Target, a MarR family transcriptional regulator from Flavobacteriales: MLNRDVVVQVMKGGNVFAEHIGNTLHPFGLSLQQFNVLRILRGRNGVAASLESITEDMIHRVSNTSRIVDKLLEKAFVKRAVCLENRRKVNIFITQKGLRLLKKIDKIINQTEETLTASLSKKEMDQLLQLLNKLKTK

Starting design, a helical minibinder of 81 residues: SVEEAIDAMYGIVAQMGQLLVRYKERGFGEYVEEAEEFIRKFQDLVENSGESEFDEVRRSYLEVVEKFKKAIRKIREAEAQ

Predicted complex (target, then binder):
């Protein structure tokens, strides 16, 4: 059944990608979710991030974002600050240590991503991306 | 340390950005554009692939503070009308 085959193969492909990316991150002591949080914080165009907004931007919508951030705090890759607008809210931001780590990891992750997609031409990757975007409608 | 000072400036600027977004949502977009431009310049400087020197980062930070204060003053004046 074609519909089932598509769903199953996309799921299997996602697991393979997550496994290889996770293996790439392991020597740096980062989980895939920790890495995702750091990328989100770097990419926030001058806006401080709350735990709620970080959760919304995660690839996986997990309820444990607070625990992930706590691990990054322990490693000094992020810091907390009380929100200027609402002192009951806490904002999270990336440190220089976290930015340096991301810069190093980005090079290695780019290599892993190139290897994972090496069997596809640029045209095939563009086509696949378009098809996957059609499937991700909310 | 220098690293701690840069982290403090980066955090303060990120929170200034958050407040400016709130004012932009309230219709004060024309008053915040210059400050937002300087915030982007500061963050690019700190986040750049090359190492940033403290004096350069500090000067960029002080420019952000100046533009942020200007934006807030103009917004307060517009609100008083």
């Amino acid at each position: 059944m074609l519909n089932r085959d598509v769903v199953v193969q996309v799921m299997k492909g996602g697991n393979v990608f997550a496994e290889h990316i996770g293996n790439t991150l392991h020597p740096f002591g980062l989980s895939l979710q920790q890495f995702n949080v750091l990328r989100i914080l770097r990419g926030r165009n001058g806006v401080a991030a709350s735990l709620e907004s970080i959760t919304e931007d995660m690839i996986h919508r997990v309820s444990n974002t607070s625990r992930i951030v706590d691990k990054l705090l322990e490693k000094a890759f992020v810091k907390r600050a009380v929100c200027l607008e609402n002192r009951r809210k806490v904002n999270i931001f990336i440190t220089q240590k976290g930015l340096r780590l991301l810069k190093k990891i980005d090079k290695i992750i780019n290599q892993t991503e190139e290897t994972l997609t090496a069997s596809l031409s640029k045209k095939e990757m563009d086509q696949l991306l378009q098809l996957l975007n059609k499937l991700k409608t909310k | 340390s220098v690293e701690e000072a840069i982290d403090a400036m980066y955090g303060i600027v990120a929170q200034m950005g958050q407040l400016l977004v709130r004012y932009k949502e309230r219709g004060f977009g024309e008053y915040v554009e210059e400050a937002e431009e300087f915030i982007r310049k500061f963050q690019d400087l700190v986040e750049n692939s090359g190492e940033s020197e403290f004096d350069e980062v500090r000067r960029s930070y002080l420019e952000v503070v100046e533009k942020f204060k200007k934006a807030i003053r103009k917004i307060r004046e517009a609100e008083a009308q």

The site considered here included target strand residues K79, A81, N91, F93 and I94, loop residues N45 to A48, V82, L84, E85 and T95, and helical residues R42, Q96, L99, R100 and K103. Every statement about binding derives from a prediction of the interface, so structures and outcomes alike were computed rather than measured. Mutations refer to the binder, and each variant was made from and compared with the best design so far, the incumbent. The first incumbent was the starting design, which could not be placed on the target with confidence.

The R22Y/Q43L variant left predicted affinity essentially unchanged. It replaced a charged residue in helix 1 and a polar one in helix 2 with more hydrophobic side chains. The binding mode remained as uncertain as before, so no contacts could be assigned to either position, and the starting design was kept.

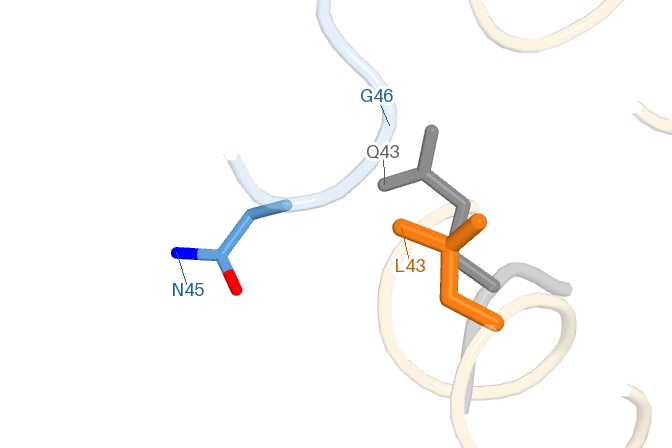
Q43L near target N45 and G46, with the old side chain in gray, the new one in orange and target residues in blue, as in all close-ups. Only one of the repeated predictions is pictured each time, with dashes for its possible hydrogen bonds; the text counts only contacts that most of the models share.

E3D/Q18H, both in helix 1, was computed to be neutral. In this model binder D3 formed a salt bridge with target R100, while binder H18 only grazed target V47, A48, C83, E85 and N91. These contacts brought no overall advantage, and neither mutation was retained.

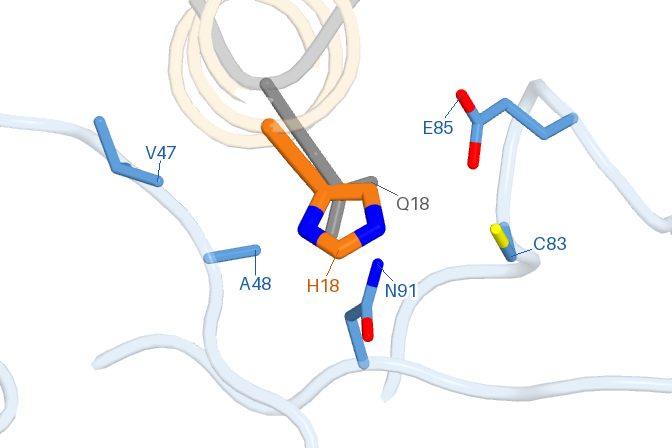
Q18H with target V47, A48, C83, E85 and N91.

With D7T/R22K, predicted affinity decreased. The pair removed a negative charge early in helix 1 and exchanged one basic residue for another farther along it. Neither the variant nor the incumbent had a reliable placement, so contacts could not explain the decrease, and the variant was discarded.

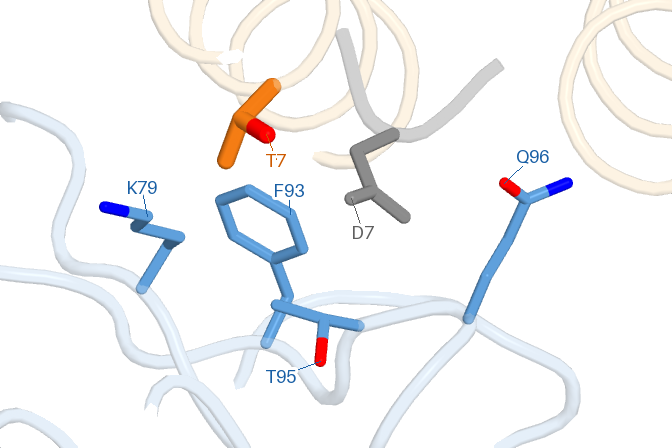
D7T with target K79, F93, T95 and Q96.

The single mutation G50A made no appreciable difference to predicted affinity. Adding a methyl group in the loop after helix 2 should restrict the backbone, but the binding mode stayed unresolved and the incumbent stood.

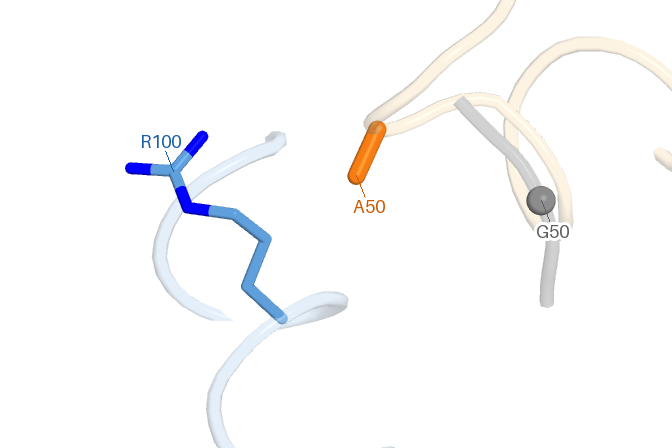
G50A near target R100, with the old binder superposed on the new pose.

G11V/Q15I/Q18M was computed to be unfavorable and was dropped. It placed three hydrophobic side chains along one face of helix 1, yet still gave no dependable model of the complex. Added hydrophobicity was evidently not sufficient, although the responsible mutation could not be identified.

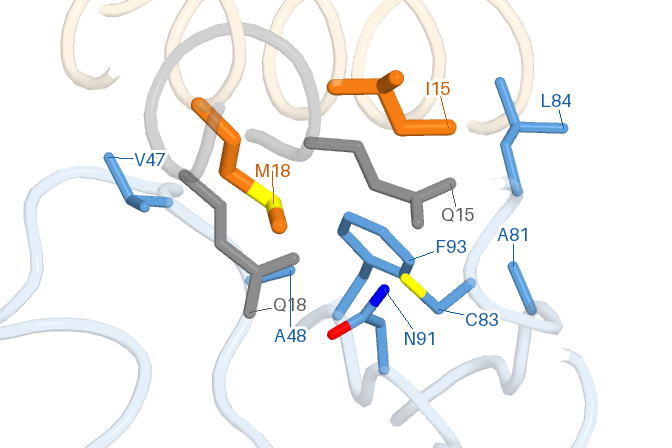
Q15I and Q18M with target V47, A48, A81, C83, L84, N91 and F93.

Q43R/S49A increased predicted affinity, and the binder now took up a defined position. Binder R43, in helix 2, hydrogen-bonded to target N45 and lay against target N45 and G46, whereas binder A49, in the following loop, made no persistent contact. Arginine offers a long aliphatic stem and several hydrogen-bond donors, which plausibly suited this polar loop. The contacts pointed to R43, but the two mutations were not tested separately. Both were carried forward in the new incumbent.

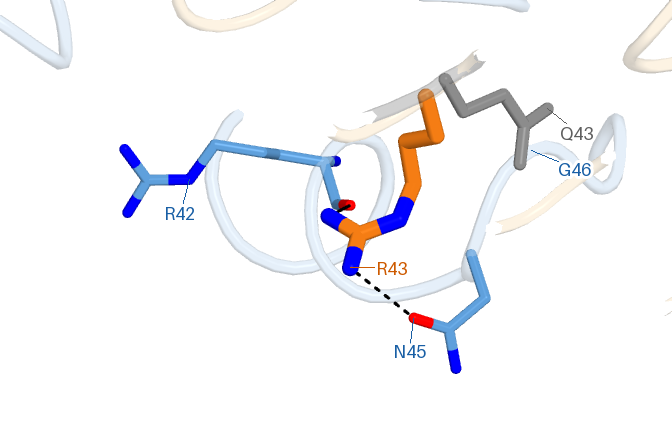
Q43R with target R42, N45 and G46.

A large decrease in predicted affinity followed A14E/R43E/N48W, and the complex could no longer be modelled with confidence. In the incumbent, binder A14 of helix 1 sat against target V47 and A48, close enough for a main-chain hydrogen bond with target A48. Binder R43 engaged target N45 and G46, and binder N48, in helix 2, brushed target K103. A glutamate may not have fitted the close approach at position 14, and charge reversal at 43 removed the donors facing target N45. Either change, or the bulky tryptophan, could have contributed, and none was kept.

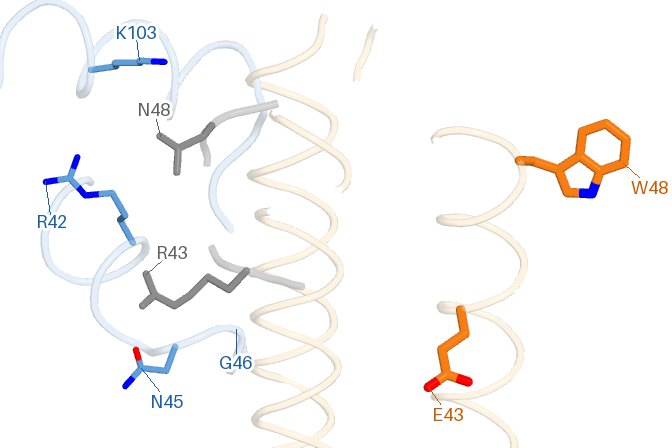
R43E and N48W with target R42, N45, G46 and K103, the variant superposed on the earlier design's pose.

E3I/E47Y was also computed to be unfavorable, though less severely, and left the binding mode uncertain. Binder E3 had contacted target Q96 and formed a salt bridge with target R100, while binder E47, in helix 2, had rested on target L99. The variant removed two acidic residues facing a helix that carries target R100 and K103, so poorer charge complementarity was a reasonable inference. The incumbent was retained.

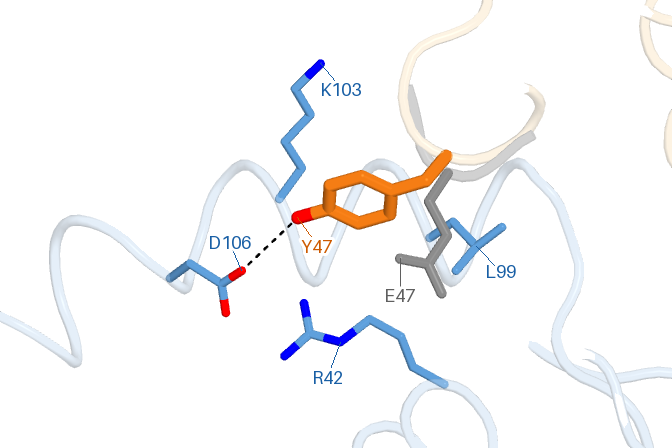
E47Y with target R42, L99, K103 and D106.

For Y10L alone, predicted affinity increased. The tyrosine in helix 1 had lain against target F93 and I94; the leucine kept the contact with F93 and met target T95 and Q96 in place of I94. Elsewhere, binder D7 gained a salt bridge with target K79, binder A14 reached target F93, and binder V46 reached target Q96. Contacts of binder E3 and D7 with target Q96, and of binder L19 with target E85, were lost. The smaller aliphatic side chain probably let helix 1 settle more closely against the target strands. This variant became the incumbent.

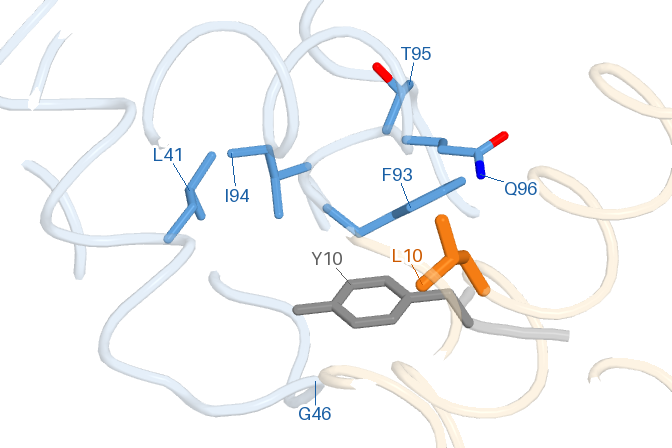
Y10L with target L41, G46, F93, I94, T95 and Q96.

L10E/R43L was computed to be strongly unfavorable, and no reliable placement remained. It put a carboxylate where binder L10 had met target F93, T95 and Q96, probably at a considerable cost in desolvation. It also removed the arginine that had hydrogen-bonded to target N45 and the backbone of target R42, bonds that a leucine side chain cannot make. The two effects could not be separated, and the variant was rejected.

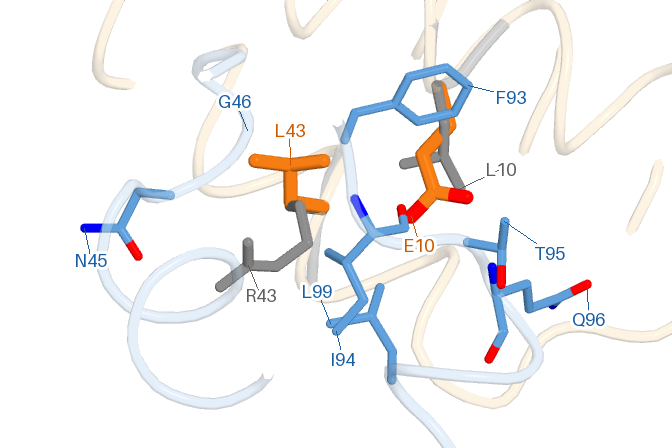
R43L and L10E with target N45, G46, F93, I94, T95, Q96 and L99, the variant superposed on the earlier design's pose.

Predicted affinity decreased with V46L/A49M. Binder L46, in helix 2, preserved both the valine's packing and its backbone hydrogen bond with target Q96. By contrast, the backbone of binder A49, which in the incumbent hydrogen-bonded to target Q96 and R100, lost those bonds on mutation to methionine, leaving only a glancing contact with Q96. The larger side chains may have displaced the loop, and a new backbone hydrogen bond from binder E47 to target K103 did not compensate. Neither mutation was kept.

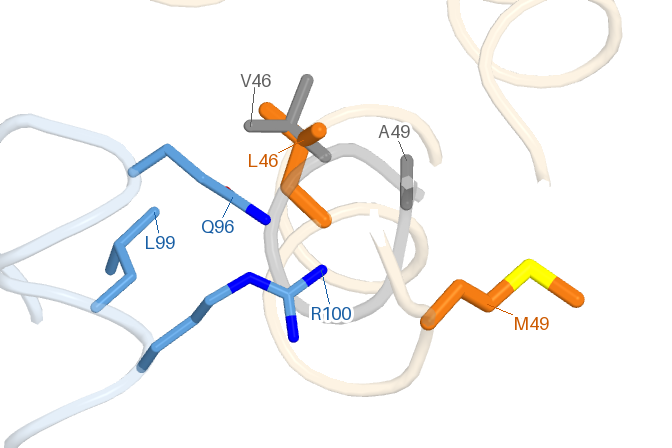
V46L and A49M with target Q96, L99 and R100.

Q15S/G50E was computed to be favorable. In helix 1, binder Q15 had rested against target A81, whereas the serine hydrogen-bonded to the backbone of target V82 and contacted target L84. Binder L19 also regained its contact with target E85. In the loop, binder G50 had scarcely reached target R100, but the glutamate lay against it. A short hydroxyl-bearing side chain appeared well suited to the exposed target backbone, and an acidic one to the basic helix, although their shares of the gain were unknown. Both passed into the new incumbent.

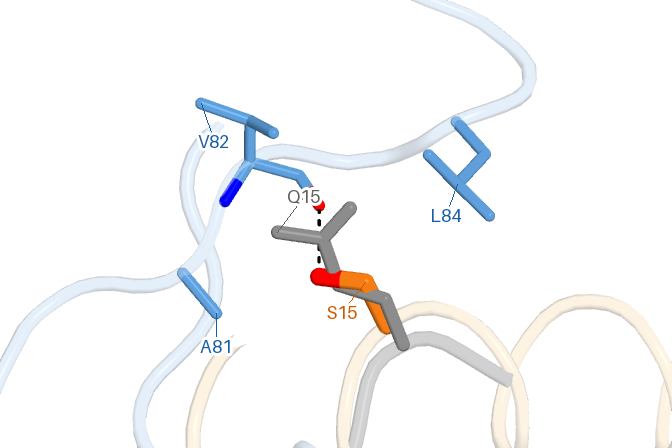
Q15S with target A81, V82 and L84.

V13A/Q18A/R22K, all in helix 1, increased predicted affinity again. Binder A13, like the valine before it, only skimmed target G46. Binder A18 gave up the glutamine's hydrogen bond to target N91 and made marginal contacts with target V47, A48 and N91. Binder K22 stayed against target E85 without the arginine's salt bridge. Elsewhere, binder R40 gained a contact with target N45, and binder V21 lost one with target V47. With two polar interactions gone, the contacts did not readily explain the improvement, though smaller side chains may have eased the fit. All three mutations were carried forward.

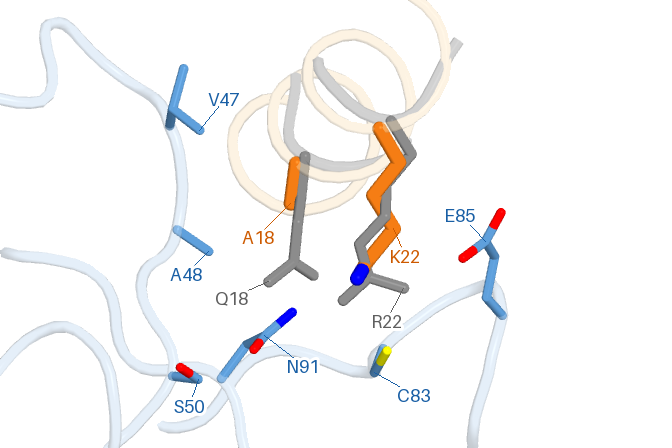
Q18A and R22K with target V47, A48, S50, C83, E85 and N91.

Predicted affinity was about the same after I6V/R43K/K67E, so the incumbent stayed. Binder V6 contacted target Q96 as the isoleucine had, and position 67, in helix 3, had no lasting target contact with either charge. Binder K43 retained the packing against target N45, G46 and L99 but lacked the arginine's hydrogen bonds to target R42 and N45. This suggested that a long, positively charged side chain mattered more at position 43 than those particular bonds.

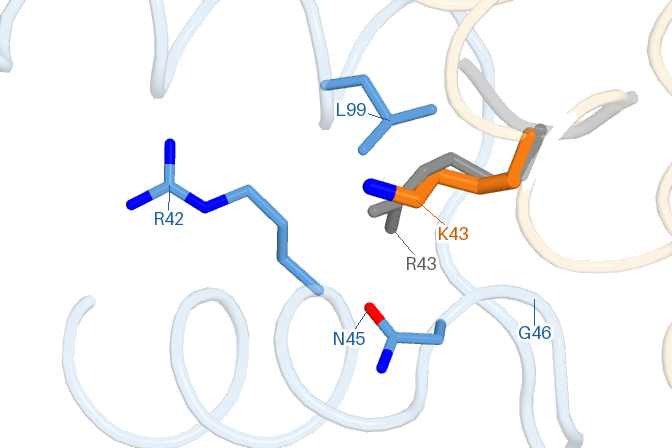
R43K with target R42, N45, G46 and L99.

D7L/R43S/V46W sharply decreased predicted affinity and left no well-defined complex. Binder D7 had formed a salt bridge with target K79, contacted target T95 and hydrogen-bonded to the backbone of target Q96; leucine could supply neither polar interaction. Serine at 43 was probably too short to span target N45, G46 and L99, and tryptophan at 46 may have crowded target Q96. With three interface positions changed together, the loss could not be assigned to any one, and the variant was discarded.

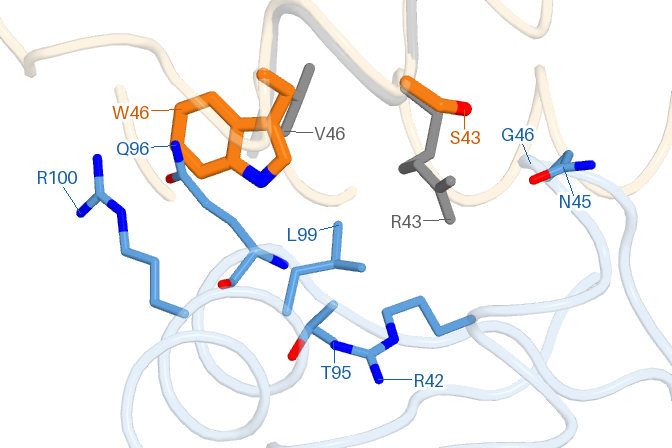
R43S and V46W with target R42, N45, G46, T95, Q96, L99 and R100, the variant superposed on the earlier design's pose.

G11L/S15T was computed to be highly unfavorable and was not retained. Binder G11 had been in slight contact with target A81 and F93, and the leucine now pressed against F93, while binder L10 gained a contact with target L99. However, binder T15 kept neither the serine's hydrogen bond to target V82 nor its contact with target L84. Binder A14 lost its main-chain bond with target A48 and its contact with target F93, and binder L19 parted from target L84. The added bulk most likely pushed helix 1 away from the target, consistent with the earlier decrease when positions 11 and 15 received valine and isoleucine.

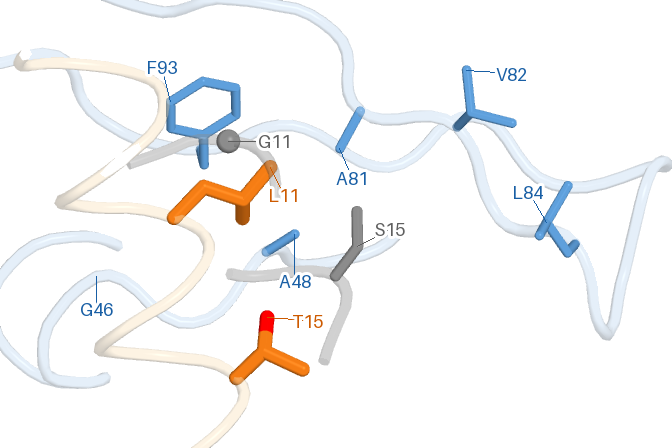
G11L and S15T with target G46, A48, A81, V82, L84 and F93.

The best design overall was Y10L/V13A/Q15S/Q18A/R22K/Q43R/S49A/G50E, which had a confidently modelled interface and far higher predicted affinity than the starting design.

Its sequence: SVEEAIDAMLGIAASMGALLVKYKERGFGEYVEEAEEFIRKFRDLVENAEESEFDEVRRSYLEVVEKFKKAIRKIREAEAQ

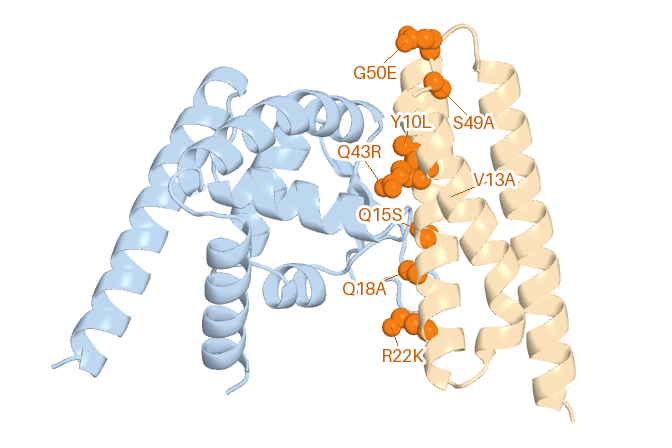
The whole final complex, with the target in pale blue, the binder in pale orange and the side chains that differ from the start as orange spheres.

Taken together, the predictions favored a binder whose helix 1 lay close against the target's strands and loops. This arrangement used an acidic D7 at target K79, an aliphatic L10 at target F93, T95 and Q96, and small residues at binder positions 11, 14 and 15, with A14 making a main-chain hydrogen bond to target A48 and S15 bonding to the backbone of target V82. Binder L19 and K22 extended the interface to target L84 and E85. In helix 2, the predictions favored a long basic residue at binder position 43, arginine or lysine, across target N45, G46 and L99. Compact V46 and A49 accompanied backbone hydrogen bonds to target Q96 and R100, while binder E47 met target L99 and binder N48 hydrogen-bonded to target K103. The changes to avoid, inferred mostly from combined mutations, were added bulk at binder positions 11, 15, 46 and 49, a charge at 10 or 14, loss of the acidic residues at 3, 7 and 47, and a short, hydrophobic or acidic replacement for the basic residue at 43.